Target, a bacterial DUF7768 domain-containing protein: MIVYIAAPYSRGDVAQNVHNVIKVANAIIERGHTPYIPHLTHFWHLITPKPYEFWLDYDLKFLPKCDCLLRTLGASSGGDVEVEGARKLGIPVYYKIKDIPG

Starting design, an 80-residue minibinder: LSKEEWKEVFRKQFVPLFRRLRAERDPGKRKRLIARNVDTYDEAAREVGSADAFGVMQAAAREAGADKDFMDVSFAVALS

The site includes the target's helical residues N20, K23, V24 and A27, the stretch from R71 to S76, and Y95, K96 and I97. The binder meets it mainly with helices 3 and 4. All structures and outcomes here are computed, not measured. Each round edits the binder's best sequence so far, the working design, and is compared with it.

## Round 1

What is the binding consequence of M71I?

Prediction: Unaltered binding. In helix 4, isoleucine keeps methionine's packing on target L73 but no longer reaches target N17. The salt bridge from binder K68 to target D13 also goes. Neither contact seems essential, and the edit is dropped.

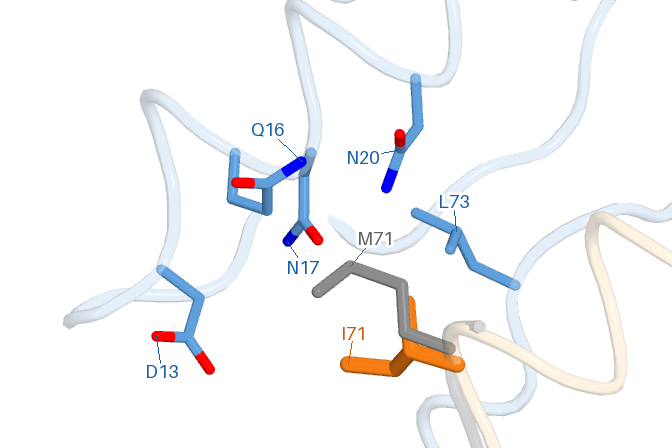
M71I near target N17 and L73, with the old side chain gray, the new one orange and target residues blue. Here and below, any dashes link polar atoms that lie close in one sampled model; only those that persist from model to model count as bonds in the text.

## Round 2

Is the R62E variant a tighter or a looser binder?

Prediction: Neither; affinity matches the working design. This helix 3 arginine only grazes target A75, and glutamate makes no lasting contact, which may explain why reversing the charge matters little. R62 stays.

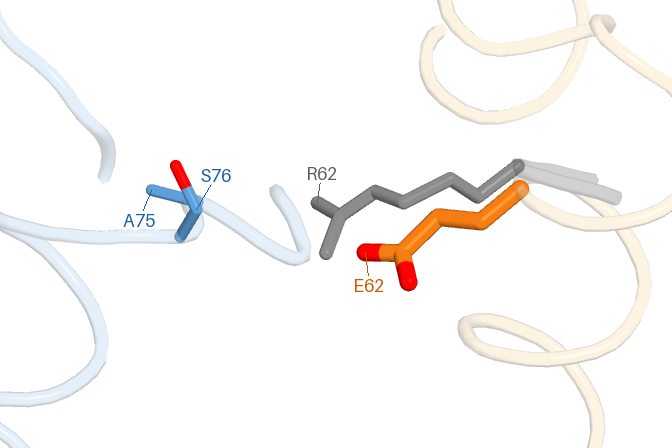
R62E near target A75 and S76.

## Round 3

Characterise the binding outcome of A78Q.

Prediction: Impaired binding. Both residues form a backbone hydrogen bond from helix 4 to target I97. Glutamine adds packing on target T72 and a hydrogen bond to target R71's backbone, yet fares worse. This spot may prefer a small, nonpolar side chain. A78 stays.

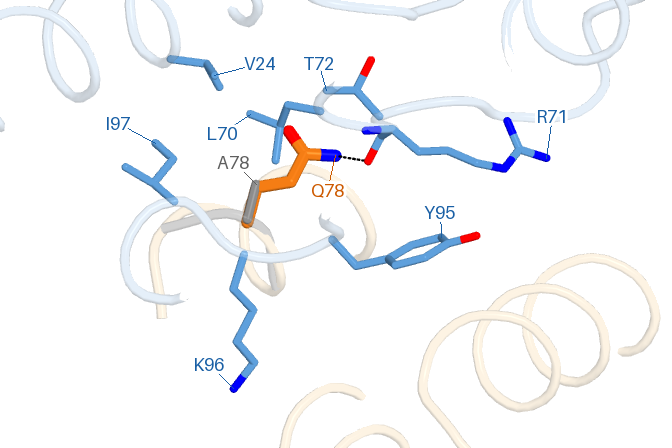
A78Q with target R71, T72 and I97.

## Round 4

Any binding penalty from R62S?

Prediction: None, and no bonus either. Like glutamate, serine gives up the faint touch on target A75, suggesting that position 62 contributes little. The edit is dropped.

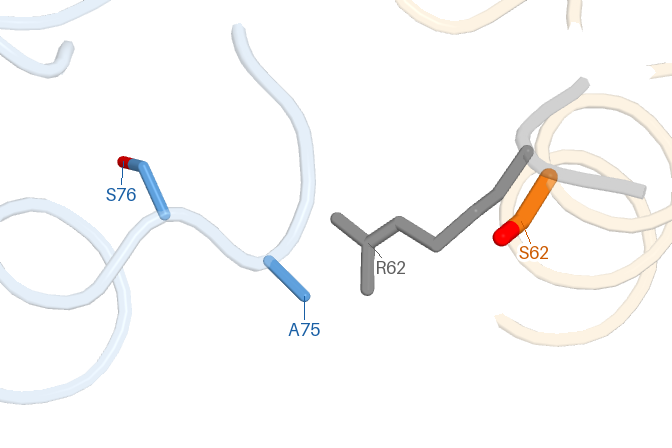
R62S near target A75 and S76.

## Round 5

Will R36E with Y41F let the binder engage the target more strongly?

Prediction: No, about as strongly. In helix 2, position 36 stays clear of the target, while phenylalanine packs on target K96 as tyrosine does, so the hydroxyl appears dispensable. Neither edit is kept.

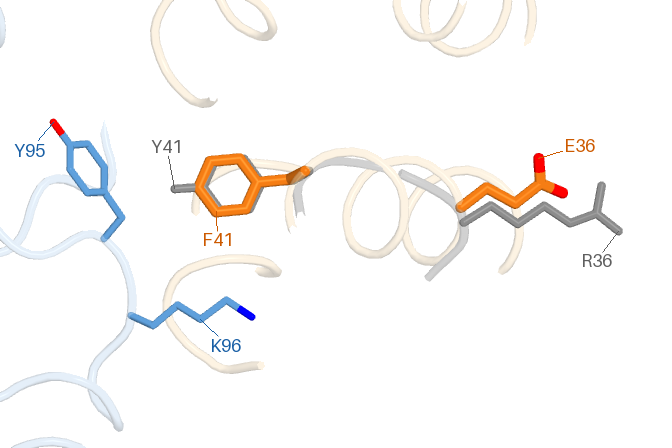
Y41F and R36E, with target Y95 and K96.

## Round 6

Summarise the binding consequence of F54W with F75E.

Prediction: Enhanced binding. In helix 3, the larger tryptophan keeps phenylalanine's packing on target R71 and Y95 and adds T72. In helix 4, position 75 trades packing on target N20 and V24 for packing on L73 and a salt bridge with K23. Binder S74 rearranges its hydrogen bonds to engage both target T72 and L73. Either edit could be responsible, and both enter the working design.

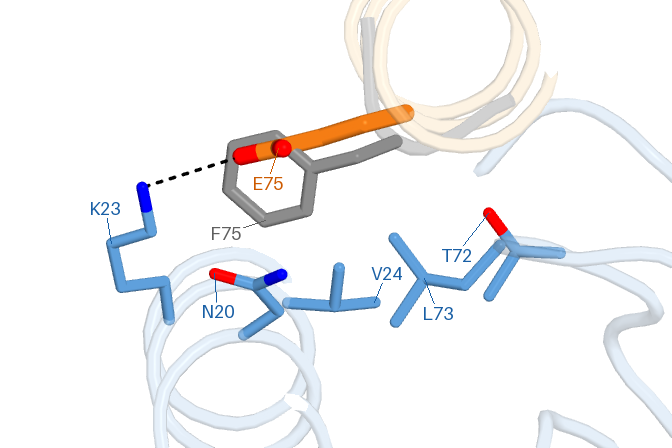
F75E with target N20, K23, V24 and L73.

## Round 7

Do W54M, M71L and A78D make a tighter or a looser binder?

Prediction: Much looser. The complex cannot be modelled reliably, so the new contacts are unknown. Losing the ring on target R71, T72 and Y95, or putting a charge beside target I97, could be costly, but no edit is isolated. All are dropped.

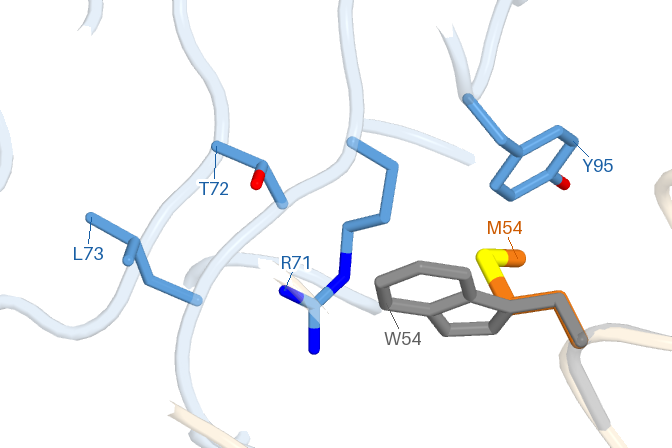
W54M laid onto the earlier design's pose, with target R71, T72 and Y95.

## Round 8

Characterise the binding outcome of S50P, F70H and S80W.

Prediction: Severely impaired binding. No dependable binding geometry emerges. In the working design, S50 rests on target Y95, F70 covers target G74 and A75, and the terminal S80 hydrogen-bonds to target K96. Proline might disturb helix 3, histidine is more polar and tryptophan far bulkier. None is kept.

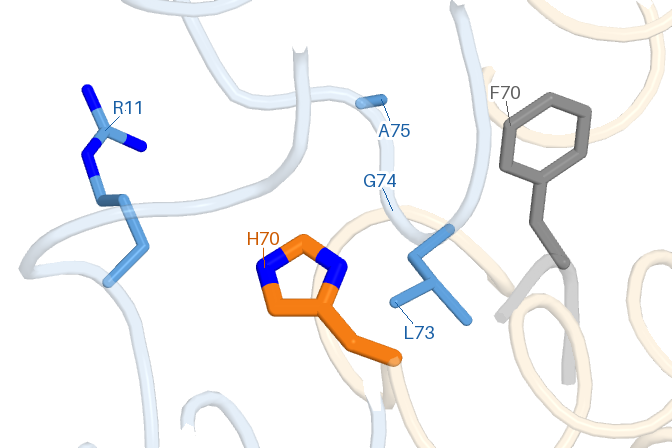
F70H laid onto the earlier design's pose, with target G74 and A75.

## Round 9

Any binding penalty from D42Y, A78S and L79Y?

Prediction: Yes, a large one. The binder's placement becomes uncertain. The edits remove the helix 2 charge that pairs with target K96 and add hydroxyls near target A27 and I97. Any could contribute, and all are dropped.

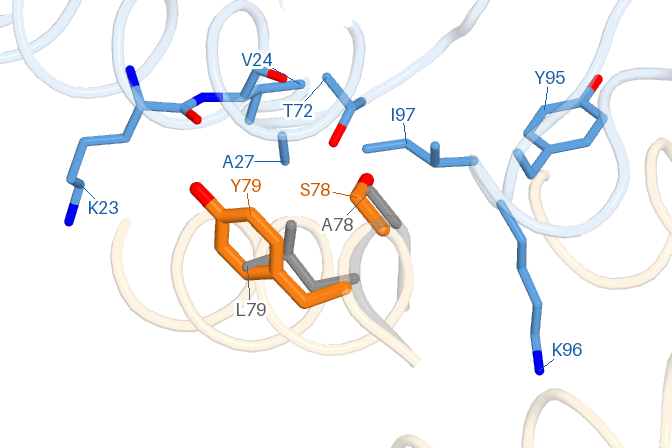
A78S and L79Y laid onto the earlier design's pose, with target A27 and I97.

## Round 10

Will Q58A with F70M strengthen the binder's hold?

Prediction: No, it holds about as strongly. In helix 3, alanine still touches target A75 but loses glutamine's hydrogen bond to target D80. In helix 4, methionine covers target G74 and A75 as phenylalanine does, suggesting that a ring is unnecessary there. Neither is kept.

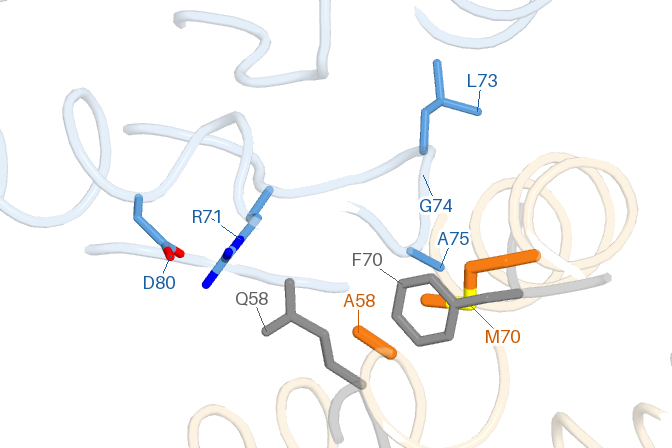
Q58A and F70M with target G74, A75 and D80.

## Round 11

What is the binding consequence of D42W, W54Y and V77Q?

Prediction: Greatly reduced binding. No trustworthy arrangement is found. Binder D42 and V77 both meet target K96, so losing the acid and making the valine polar may undermine that grip, though the smaller ring at 54 could also matter. All are dropped.

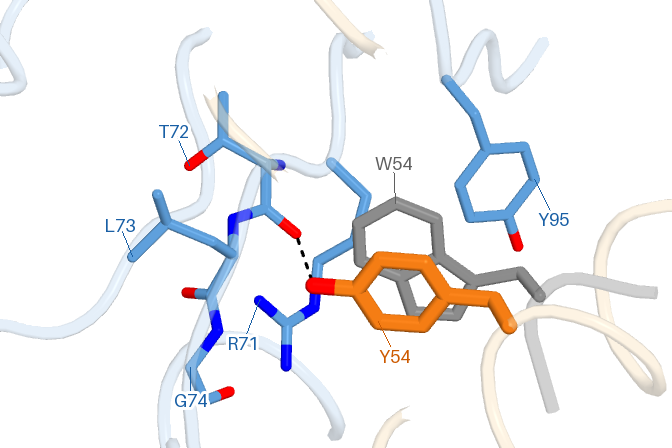
W54Y with target R71, T72 and Y95.

## Round 12

Do S74P and E75R make a tighter or a looser binder?

Prediction: Much looser. Proline has neither a hydroxyl nor a backbone NH, and merely packs on target T72 and L73 where serine forms hydrogen bonds. Arginine touches target N20 and V24 and gains a backbone hydrogen bond to T72, but loses the salt bridge with K23. Either change in helix 4 may be responsible, and neither is kept.

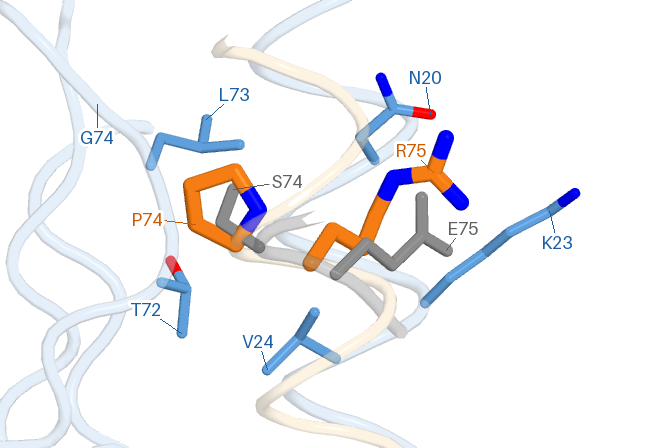
E75R and S74P with target K23, T72 and L73.

## Round 13

Characterise the binding outcome of L79E.

Prediction: Severely impaired binding. At the end of helix 4, leucine lightly brushes target A27 and I97. Glutamate packs on A27, while binder E75 loses contact with target L73. A charge against this nonpolar patch probably sheds water without finding a partner. L79 stays.

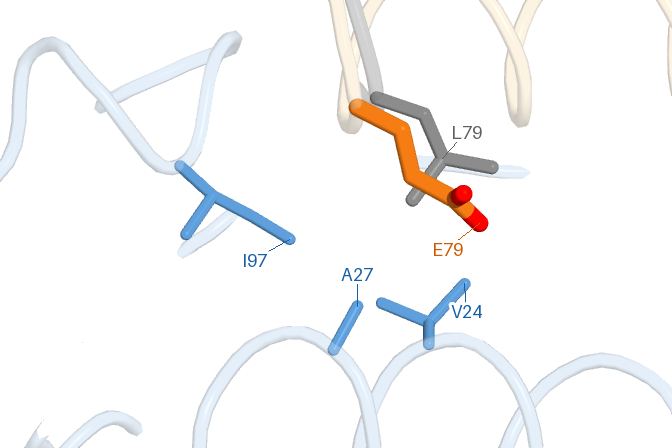
L79E with target V24, A27 and I97.

## Round 14

Any binding penalty from M71R?

Prediction: None; it's a bonus. Arginine's long stem packs on target L73 as methionine does, and binder Q58 gains a hydrogen bond to the target's own R71. The benefit may be indirect, since the edited residue's contacts do not explain it. M71R joins the working design.

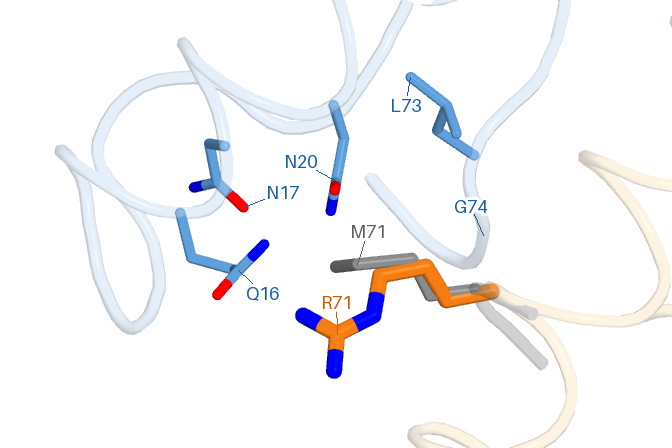
M71R with target N17, N20 and L73.

## Round 15

Will A51Y, V77I and L79F let the binder engage more strongly?

Prediction: Yes, more strongly. Where alanine touches target Y95, tyrosine reaches from helix 3 to target V83, E84 and R87, hydrogen-bonding to E84. Isoleucine keeps valine's packing on target K96. Phenylalanine turns leucine's light touch into packing on target V24, A27 and I97. The added coverage plausibly outweighs losing binder Y41's contact with target K96 and binder E75's salt bridge with target K23. All three are kept, their individual shares unknown.

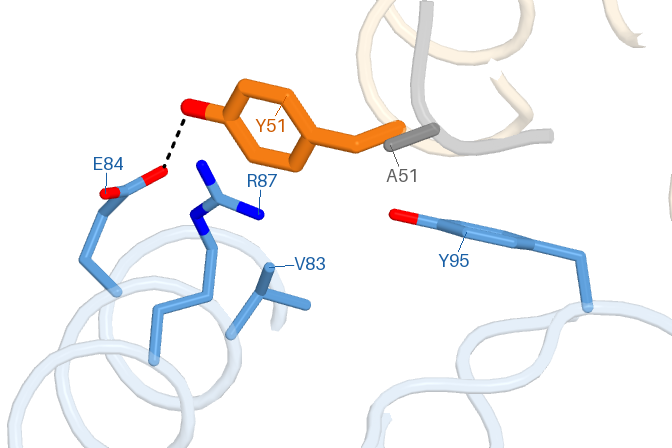
A51Y with target V83, E84, R87 and Y95.

## Round 16

Summarise the binding consequence of W54F, R62K and D67S.

Prediction: Reduced binding. The smaller ring keeps target R71 and Y95 but loses T72. Lysine avoids arginine's close approach to the like-charged target R11, while serine removes helix 4's salt bridge with that residue. The losses at 54 and 67 are the likelier causes. None is kept.

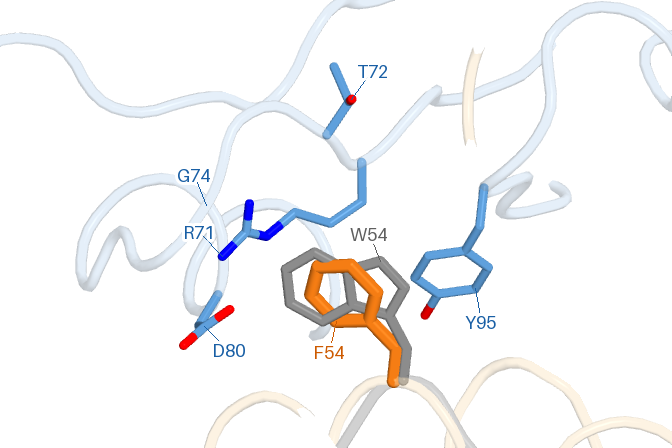
W54F with target R71, T72 and Y95.

## Round 17

Do Y41L and E75N make a tighter or a looser binder?

Prediction: Much looser. The model cannot place the binder with confidence. Y41 only skims target Y95 and K96, and E75 packs on target L73; these modest contacts do not explain so large a drop. Both edits are discarded.

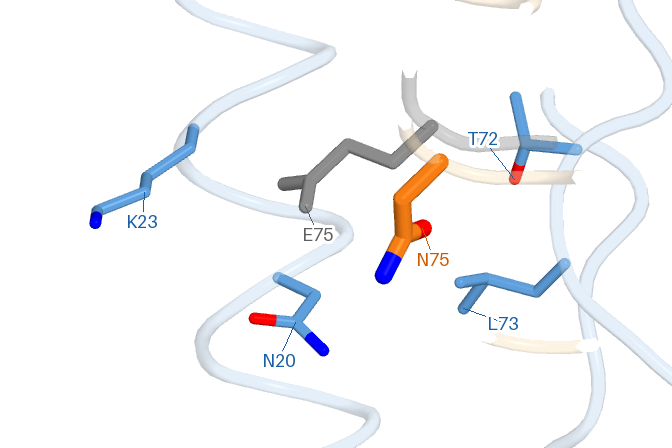
E75N with target N20, K23 and L73.

## What the target wants

The best design carries A51Y, F54W, M71R, F75E, V77I and L79F, and is predicted to bind far better than the start.

Final sequence: LSKEEWKEVFRKQFVPLFRRLRAERDPGKRKRLIARNVDTYDEAAREVGSYDAWGVMQAAAREAGADKDFRDVSEAIAFS

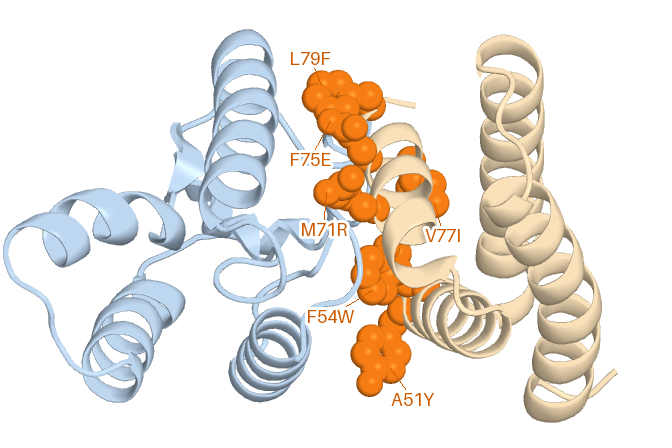
The final complex, target pale blue and binder pale orange, with side chains that differ from the start as orange spheres.

The predictions favor large aromatics at three binder positions: Y51 against target V83, E84 and R87, W54 against target R71, T72 and Y95, and F79 against target V24, A27 and I97. Each arrived alongside other edits. Arginine at 71, over target L73, is the only gain shown in isolation.

The favored designs also keep binder S74 hydrogen-bonded to the target's 72–74 loop, a small A78 against target I97, and nonpolar side chains at 70 and 77. Binder D42 and D67 supply acids for target K96 and R11. Glutamate at 75 is favored too, though its final contact is packing on target L73. Position 62 appears tolerant.

The clearest things to avoid are an acid at 79 and glutamine at 78. With less certainty, because these edits came in groups, the predictions also disfavor shrinking W54, replacing D42 or E75, and placing proline at 50 or 74.